# Nanobody variants against a TY-Chap domain protein

The target is a TY-Chap N-terminal domain-containing protein from Actinomycetes.

Target sequence: MSDWNDFAGRLRRDLADLADEDIVVLVYGVGGVQFAQTPRLLLTEAITGPVHAPPVPEQQYAALVALGWSPPDVPHYTNWHLELPWPATSAQYDATTSRFVQTLRDVLNVPSPSDLAIKAWNDNTHKPLDLAIALSISQ

Starting nanobody, numbered sequentially rather than by an antibody scheme: QWQLVESGGGLVQAGGSLRLSCTASGFTVSNHVVGWYRQTAGNEREWVAFIDTFGYTYYADSVKGRFTISRDNAKNTVYLQMNSLKPEDTAVYYCAAFDWTRILRSWGQGTPVTVSS

Predicted starting complex, target first:
């Protein structure tokens, strides 16, 4: 069940169940995606590598824009970003799930969810999270 | 109860070097964007350098090539190595950390740096 469809189903459930200050970081190589639940919004980000190293390829940049990401704006935003209201609608969570999967699979070229590393914690309690996506990820 | 404590400031001649330190408590520096601002009298604080959660570094144009930000996760500490210092680098340097909404959550007390000609 390292399939992206299984990962997407688990991610969708995890997104809807996030508590205040839940933080999730998914890493592959030099990049990844991350998201943070705050009292007012869900911050989502994509990391494509060092921002001030060579610019991202034009094709990759266009793909991220087409997926709905806003580009980095240093020093205000160091990463590609998108914010959702909290609570979000079911449609917004579905769209966010699809965006994360397409970003990981199609833009960052992650071969399988099991190739991701995960770090997930609550930033207030400092305790690790019990996420459904952890079952899809190695380790 | 985030706390940031800066140190390493002082008086140095132009062309010299200083290393500033920022030790954090109440949070893990590698889980947040952390960095440095500076402020001269009568002016707003100016961004200098950030290090992000992936360890990538960002610099204001005025300091690129002269300043280096780094992080020691075991000591929960962020450093600013300042080389080839100029009189215009004279300022109070503040360590700063952001929460996950990208809102500045904490400042340190500041450490003054004076670069004499």
């Amino acid at each position: 069940m390292s399939d992206w469809n299984d990962f997407a189903g688990r991610l969708r459930r995890d997104l809807a169940d996030l508590a205040d200050e839940d933080i999730v970081v998914l890493v592959y190589g030099v990049g990844g995606v991350q998201f943070a639940q705050t009292p007012r919004l869900l911050l989502t980000e994509a990391i494509t590598g060092p921002v001030h190293a060579p610019p991202v390829p034009e094709q990759q940049y266009a793909a991220l824009v087409a997926l709905g990401w806003s580009p980095p704006d240093v020093p205000h935003y160091t990463n590609w970003h998108l914010e959702l209201p909290w609570p979000a609608t079911s449609a917004q969570y579905d769209a966010t799930t699809s965006r994360f999967v397409q970003t990981l699979r199609d833009v960052l070229n992650v071969p399988s969810p099991s190739d991701l590393a995960i770090k997930a914690w609550n930033d207030n309690t400092h305790k690790p999270l019990d996420l459904a996506i952890a079952l899809s990820i190695s380790q | 109860q985030w706390q940031l404590v800066e140190s390493g400031g002082g008086l140095v001649q132009a062309g010299g070097s200083l290393r500033l330190s920022c030790t954090a408590s109440g949070f893990t520096v590698s889980n947040h964007v952390v960095g440095w601002y500076r402020q001269t009298a009568g002016n707003e604080r100016e961004w200098v350098a950030f290090i992000d959660t992936f360890g990538y570094t960002y610099y204001a144009d005025s300091v690129k090539g002269r300043f280096t930000i780094s992080r020691d996760n075991a000591k929960n500490t962020v450093y600013l190595q300042m080389n080839s210092l100029k009189p215009e680098d004279t300022a109070v340097y503040y360590c700063a950390a952001f929460d996950w909404t990208r809102i500045l959550r904490s400042w340190g007390q500041g450490t003054p740096v004076t670069v004499s000609s």

All structures and binding effects described here are computed predictions, not experimental measurements.

## CDR3 and the contact with target T38

The mutations D99S+T101S, both in the binder's CDR3, give a far better predicted binder. Neither aspartate nor serine at position 99 makes a lasting target contact here, and S101 rests against target T38 as T101 does. These contacts do not explain the gain. Removing a negative charge or easing the loop's shape may help, but neither mutation can be credited alone. This variant becomes the incumbent, the design on which further mutations are made and judged.

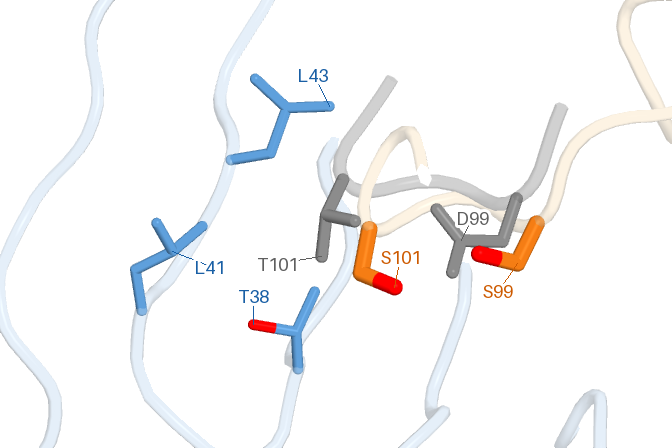
D99S+T101S near target T38, L41 and L43, with old side chains in gray, new ones in orange and target residues in blue. Only one of the repeated predictions is pictured each time, with dashes for its possible hydrogen bonds; the text follows the consensus of the predictions, so the two can differ.

## CDR1 and position 56 of CDR2

With S30D+N31L in CDR1, predicted affinity is lower. Binder S30 only grazes target K119, and D30 forms no steady contact despite its complementary charge. L31 still lies against target W121, but its hydrocarbon side chain cannot reproduce the hydrogen bond from N31 to target K119. In CDR2, T53 loses a hydrogen bond to target Q34, and Y56 loses packing against target V30 and I47, so the cost may extend beyond the mutated loop.

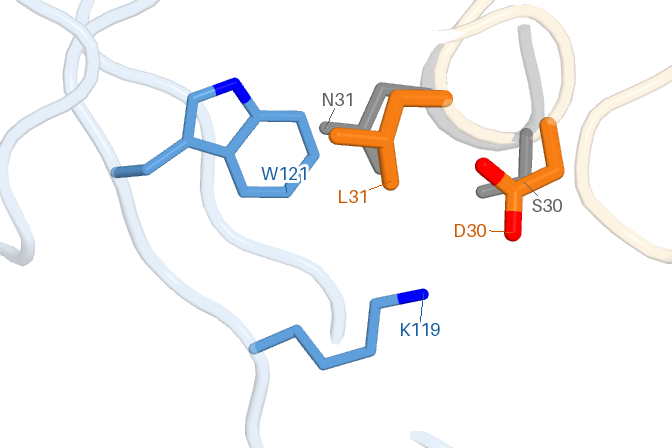
S30D+N31L beside target K119 and W121.

The variant S30N+Y56H underperforms the incumbent in silico. Binder position 30 remains at the fringe of the interface. Y56 hydrogen-bonds to the backbone of target V30 and lies across target V30, I47, G49 and P50. Histidine keeps that bond, but its smaller, more polar ring covers only target G49 and P50. The lost hydrophobic contact plausibly outweighs new contacts made by binder F54 and R102.

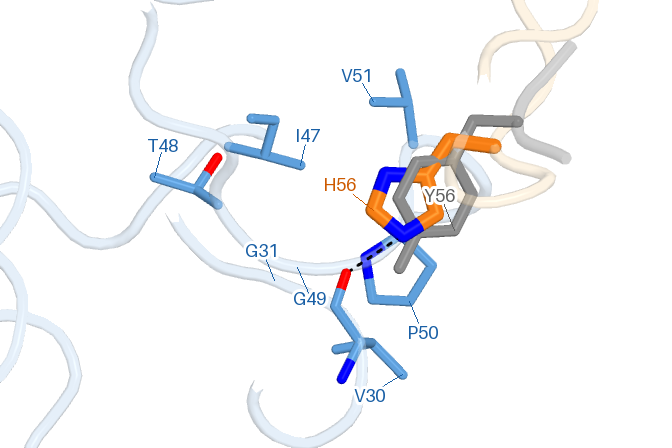
Y56H among target V30, I47, G49 and P50.

For N31D+Y56H, the predicted effect is strongly negative. Binder D31 turns the hydrogen bond with target K119 into a salt bridge and stays against target W121. H56 again covers only target G49 and P50, and this time also lacks the bond to the target V30 backbone. A salt bridge must repay the cost of stripping water from its charges, and this one may offer too little to offset the losses at position 56.

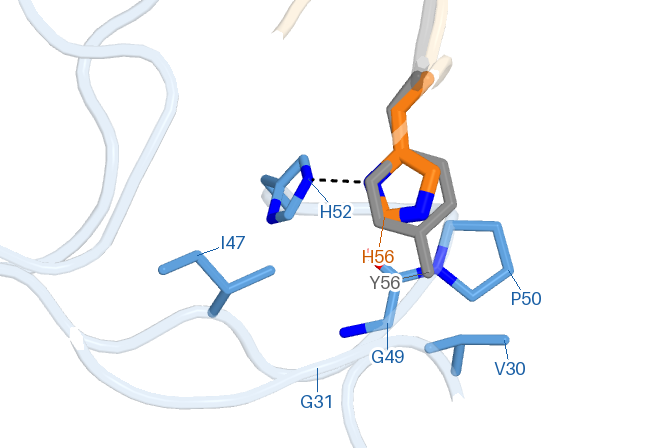
Y56H with target V30, I47, G49, P50 and H52.

## The base of CDR3 and the CDR2 face

F98Y, in CDR3, is predicted to be helpful. Binder F98 has no persistent target contact, whereas tyrosine, longer by a hydroxyl group, just reaches target loop residues P75 and H76. Binder R102 also gains contact with target L43 and a hydrogen bond to the backbone of target H76. Since the direct contact is so light, the benefit may come from how the loop settles. F98Y joins the incumbent.

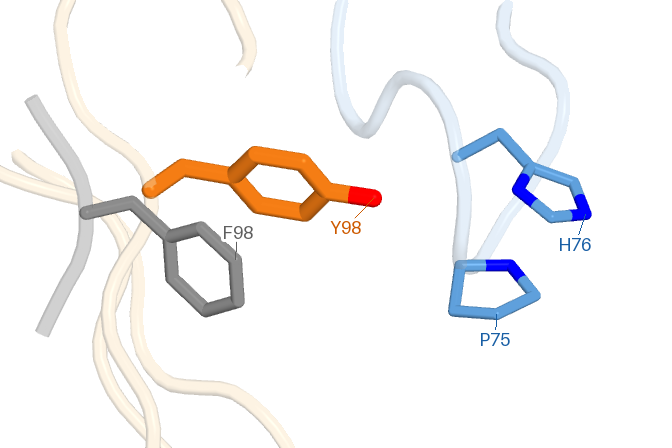
F98Y next to target P75 and H76.

T53M, in CDR2, makes a far poorer predicted binder. Threonine brushes target Q34, while methionine finds no steady partner. Although binder W100 and S101 gain contacts, N31 leaves target W121, H32 loses its hydrogen bond to target D123, and F54 leaves target G31. The longer side chain may disturb the seating of CDR1 and CDR2.

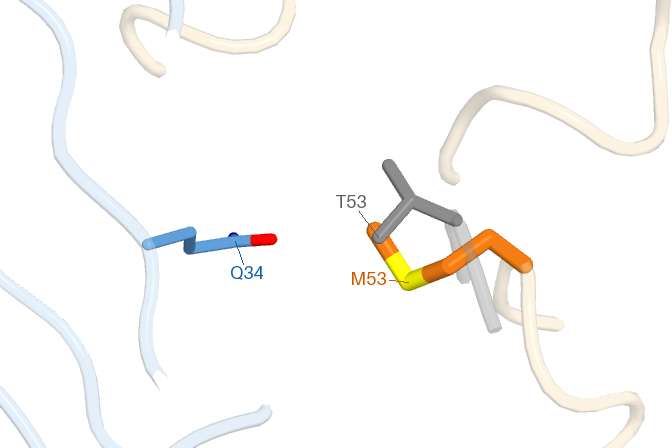
T53M beside target Q34.

Predicted affinity is much lower for the CDR2 pair F50M+Y56R. Binder M50 meets target P75 as phenylalanine does. R56 gives up target V30, I47 and G49, lying instead along target P50 and V51 and hydrogen-bonding to target N79 and the T78 backbone. CDR1 loses contacts with target W121 and D123 as well. New polar bonds from a flexible arginine appear to be a poor exchange for a well-seated ring, though F50M may share the blame.

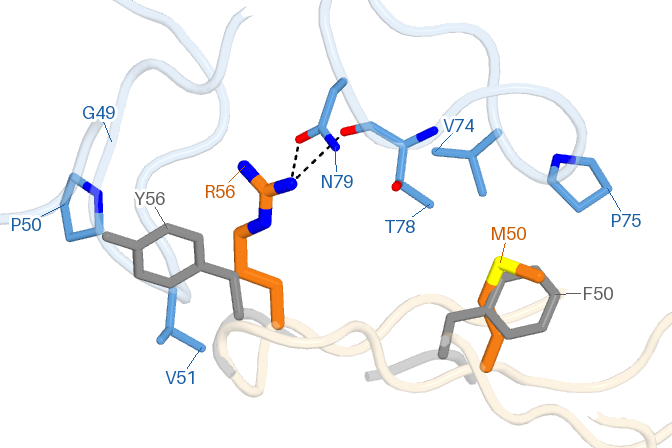
F50M+Y56R with target P50, V51, P75, T78 and N79.

N31I+Y56D underperforms by a wide margin in silico. The variant cannot be placed reliably on the target, so its contacts are unknown. On chemical grounds, isoleucine cannot supply a side-chain hydrogen bond to target K119, and a short, charged aspartate seems ill suited to the nonpolar patch around target I47 and P50.

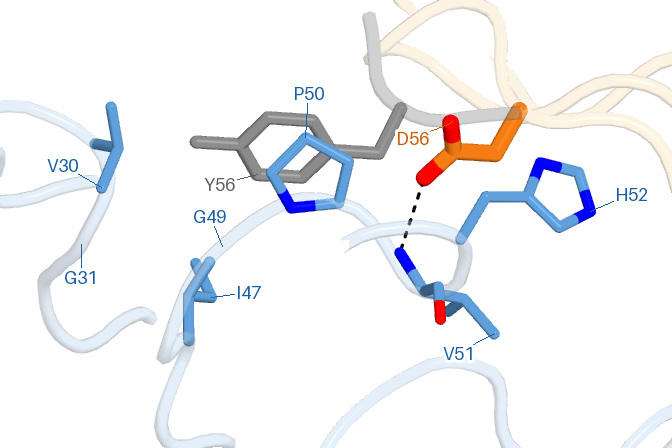
Y56D with target V30, I47, G49 and P50.

The combination F54M+Y56S is predicted to be very harmful. Here too, the modelled arrangement is too uncertain to yield contacts. In the incumbent, F54 covers target V25, V27, V30, G31 and I47, adjoining the patch under Y56. Removing both rings probably strips away much of the hydrophobic surface that CDR2 presents.

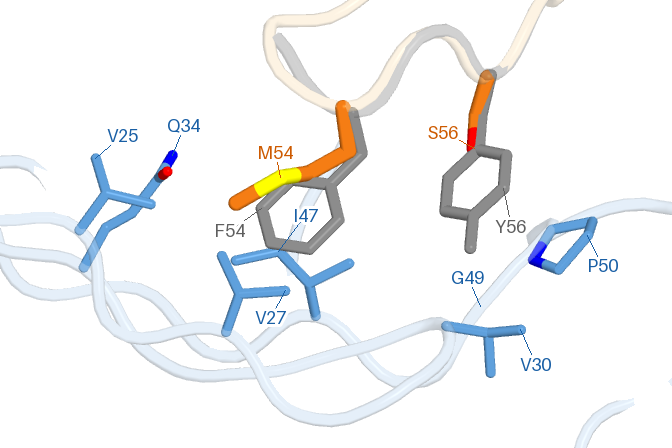
F54M+Y56S, laid onto the earlier design's pose, with target V25, V27, V30, I47 and P50.

## Contacts with target D123, P75 and K119

H32Y+S101A, spanning CDR1 and CDR3, has a strongly negative predicted effect. Binder Y32 keeps the hydrogen bond to target D123 and adds packing against it. A101 only skims target T38 and L43, whereas serine sits firmly against T38. Binder W2, Y58 and W100 all gain contacts, so the size of the drop is not evident from the interface. Either the lost hydroxyl at 101 or the added bulk at 32 could matter.

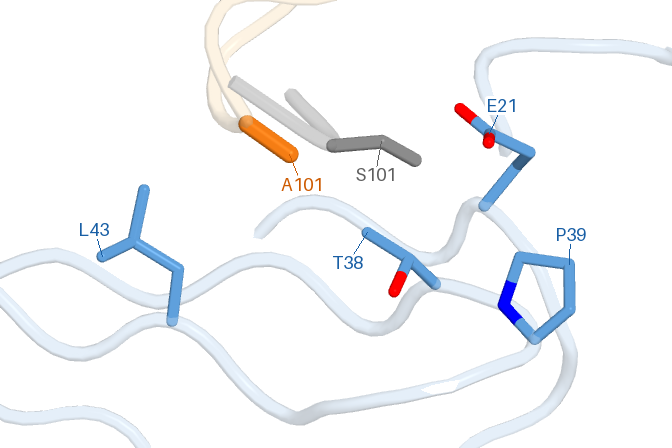
S101A near target E21, T38, P39 and L43.

With F50Y alone, predicted affinity is far lower. The ring still meets target P75, and the binder's T57 backbone gains a hydrogen bond to target H52. However, binder R102 loses its contacts with target L43, H76 and Y77. The added hydroxyl may upset the fit between CDR3 and this target loop. The same chemical change thus has opposite effects at binder positions 50 and 98.

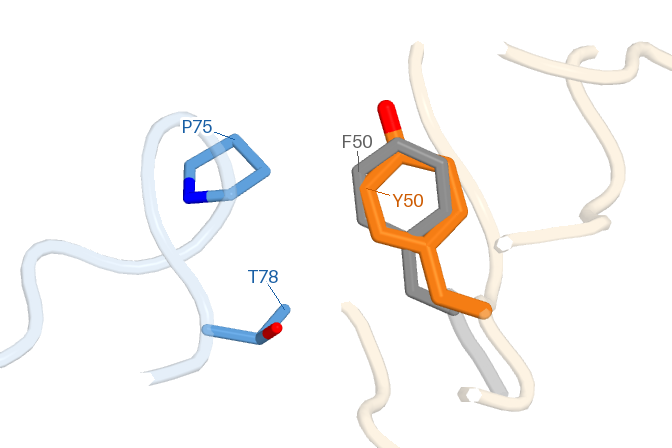
F50Y beside target P75 and T78.

The CDR1 variant S30Y is a much poorer predicted binder. Tyrosine, like serine, makes only glancing contact with target K119. Elsewhere the changes are mixed: binder H32 gains packing against target D123, W100 trades target A36 for V25, and R102 gains a salt bridge to target E45 but leaves target Y77. These shifts offer no clear explanation.

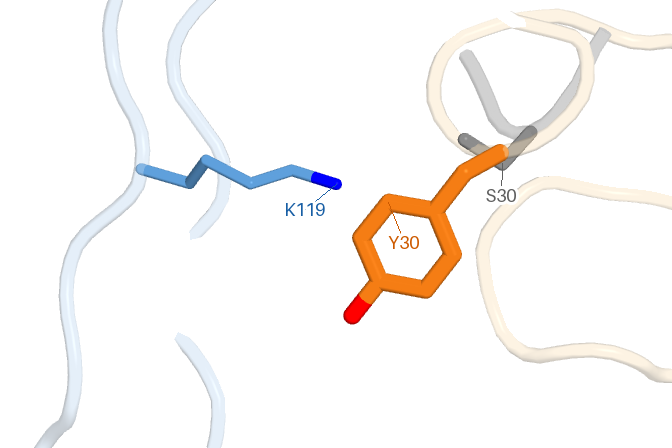
S30Y beside target K119.

## The target's strands and flanking loops

F54L+W100P outperforms the incumbent in silico. Both side chains shrink but stay nonpolar. In CDR2, L54 retains only target V27 and I47. In CDR3, P100 retains target I23 and W121 while releasing target Q34 and A36, and S101 leaves target T38. In return, binder W2 meets target H126, and the backbones of binder G26 and S30 hydrogen-bond to target H126 and K119, respectively. Smaller side chains may let the nanobody settle closer, and proline may stiffen CDR3, but their separate effects are unknown. Both mutations are carried forward.

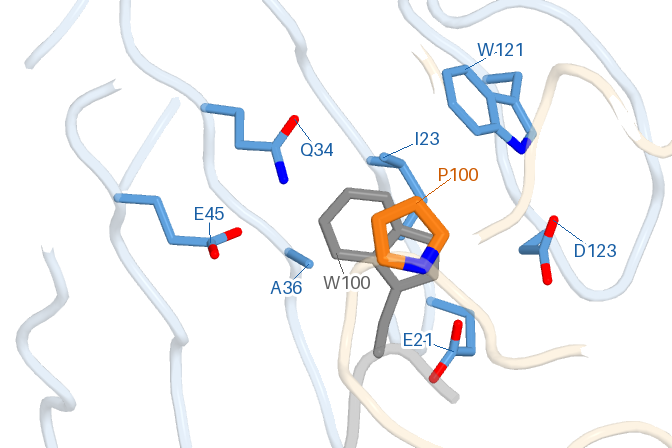
W100P among target I23, Q34, A36 and W121.

N31R+Y58N is predicted to be harmless, though no improvement. Binder R31 stays against target W121 and hydrogen-bonds to the backbone of target H126 instead of to K119, which also loses its bond to binder S30. In CDR2, N58 keeps tyrosine's contacts with target V74 and T78 but not V51. The changes may each be small, or they may cancel. The incumbent stays.

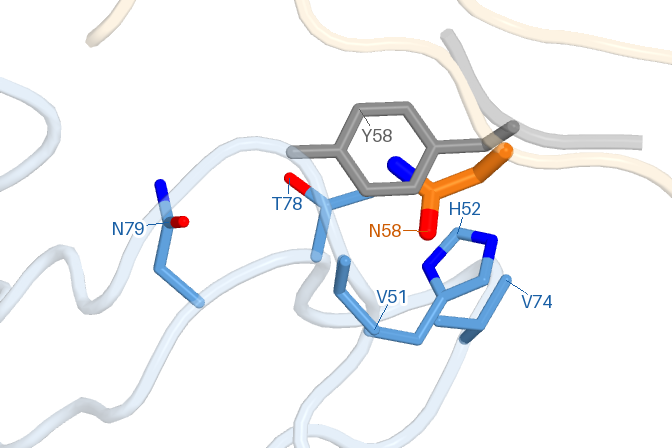
Y58N with target V51, V74 and T78.

For N31R+R105Y, predicted affinity is far lower. In the incumbent's CDR3, R105 forms salt bridges with target E21 and D123 and hydrogen-bonds to target N124 and the D123 backbone. Neutral tyrosine manages only packing and a hydrogen bond with target D123. R31 touches only target W121, and binder G26, S30 and S99 lose their hydrogen bonds to the target. Because N31R is tolerated alongside Y58N, the lost charge at 105 is the likelier cause, although it is not tested alone.

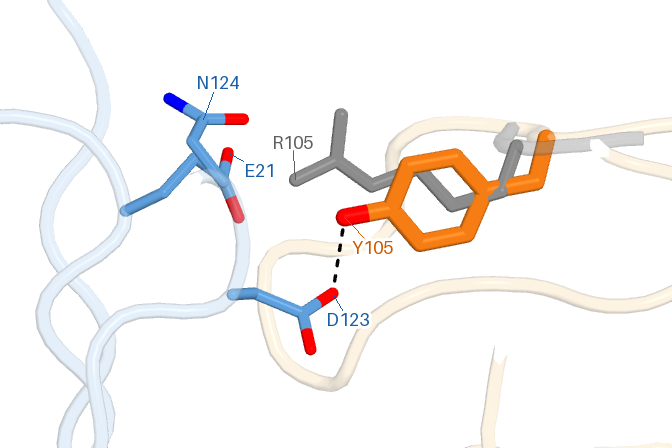
R105Y with target E21, D123 and N124.

## The interface as a whole

The best design carries F54L+F98Y+D99S+W100P+T101S. It is a far better predicted binder than the starting nanobody, and its interface is modelled with confidence.

Final sequence: QWQLVESGGGLVQAGGSLRLSCTASGFTVSNHVVGWYRQTAGNEREWVAFIDTLGYTYYADSVKGRFTISRDNAKNTVYLQMNSLKPEDTAVYYCAAYSPSRILRSWGQGTPVTVSS

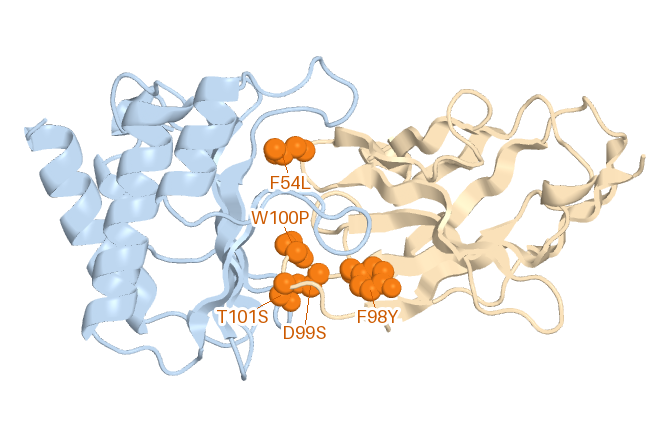
The final complex, with the target in pale blue, the binder in pale orange and side chains that differ from the start as orange spheres.

The predictions favor a binder that covers the target's nonpolar patches with well-fitted side chains. Tyrosine suits position 56, offering a ring for target V30, G49 and P50 together with a hydrogen bond to the target backbone. Binder W47 and F50 meet target P75, while the compact pair L54 and P100 covers the target's strands. Tyrosine is preferred to phenylalanine at 98, perhaps indirectly.

On the polar side, the predictions favor arginine at 105, facing target E21 and D123, and small hydroxyl side chains at 99 and 101, both of which bond to target E21 in the final model. Binder H32 bonds to target D123, and N31 engages target K119 and W121, although arginine at 31 is tolerated together with asparagine at 58.

The predictions argue against tyrosine at binder positions 30 and 50, methionine at 53, and probably loss of the positive charge at 105. Replacing Y56 also looks best avoided, since every variant that does so fares worse, though each carries a second mutation.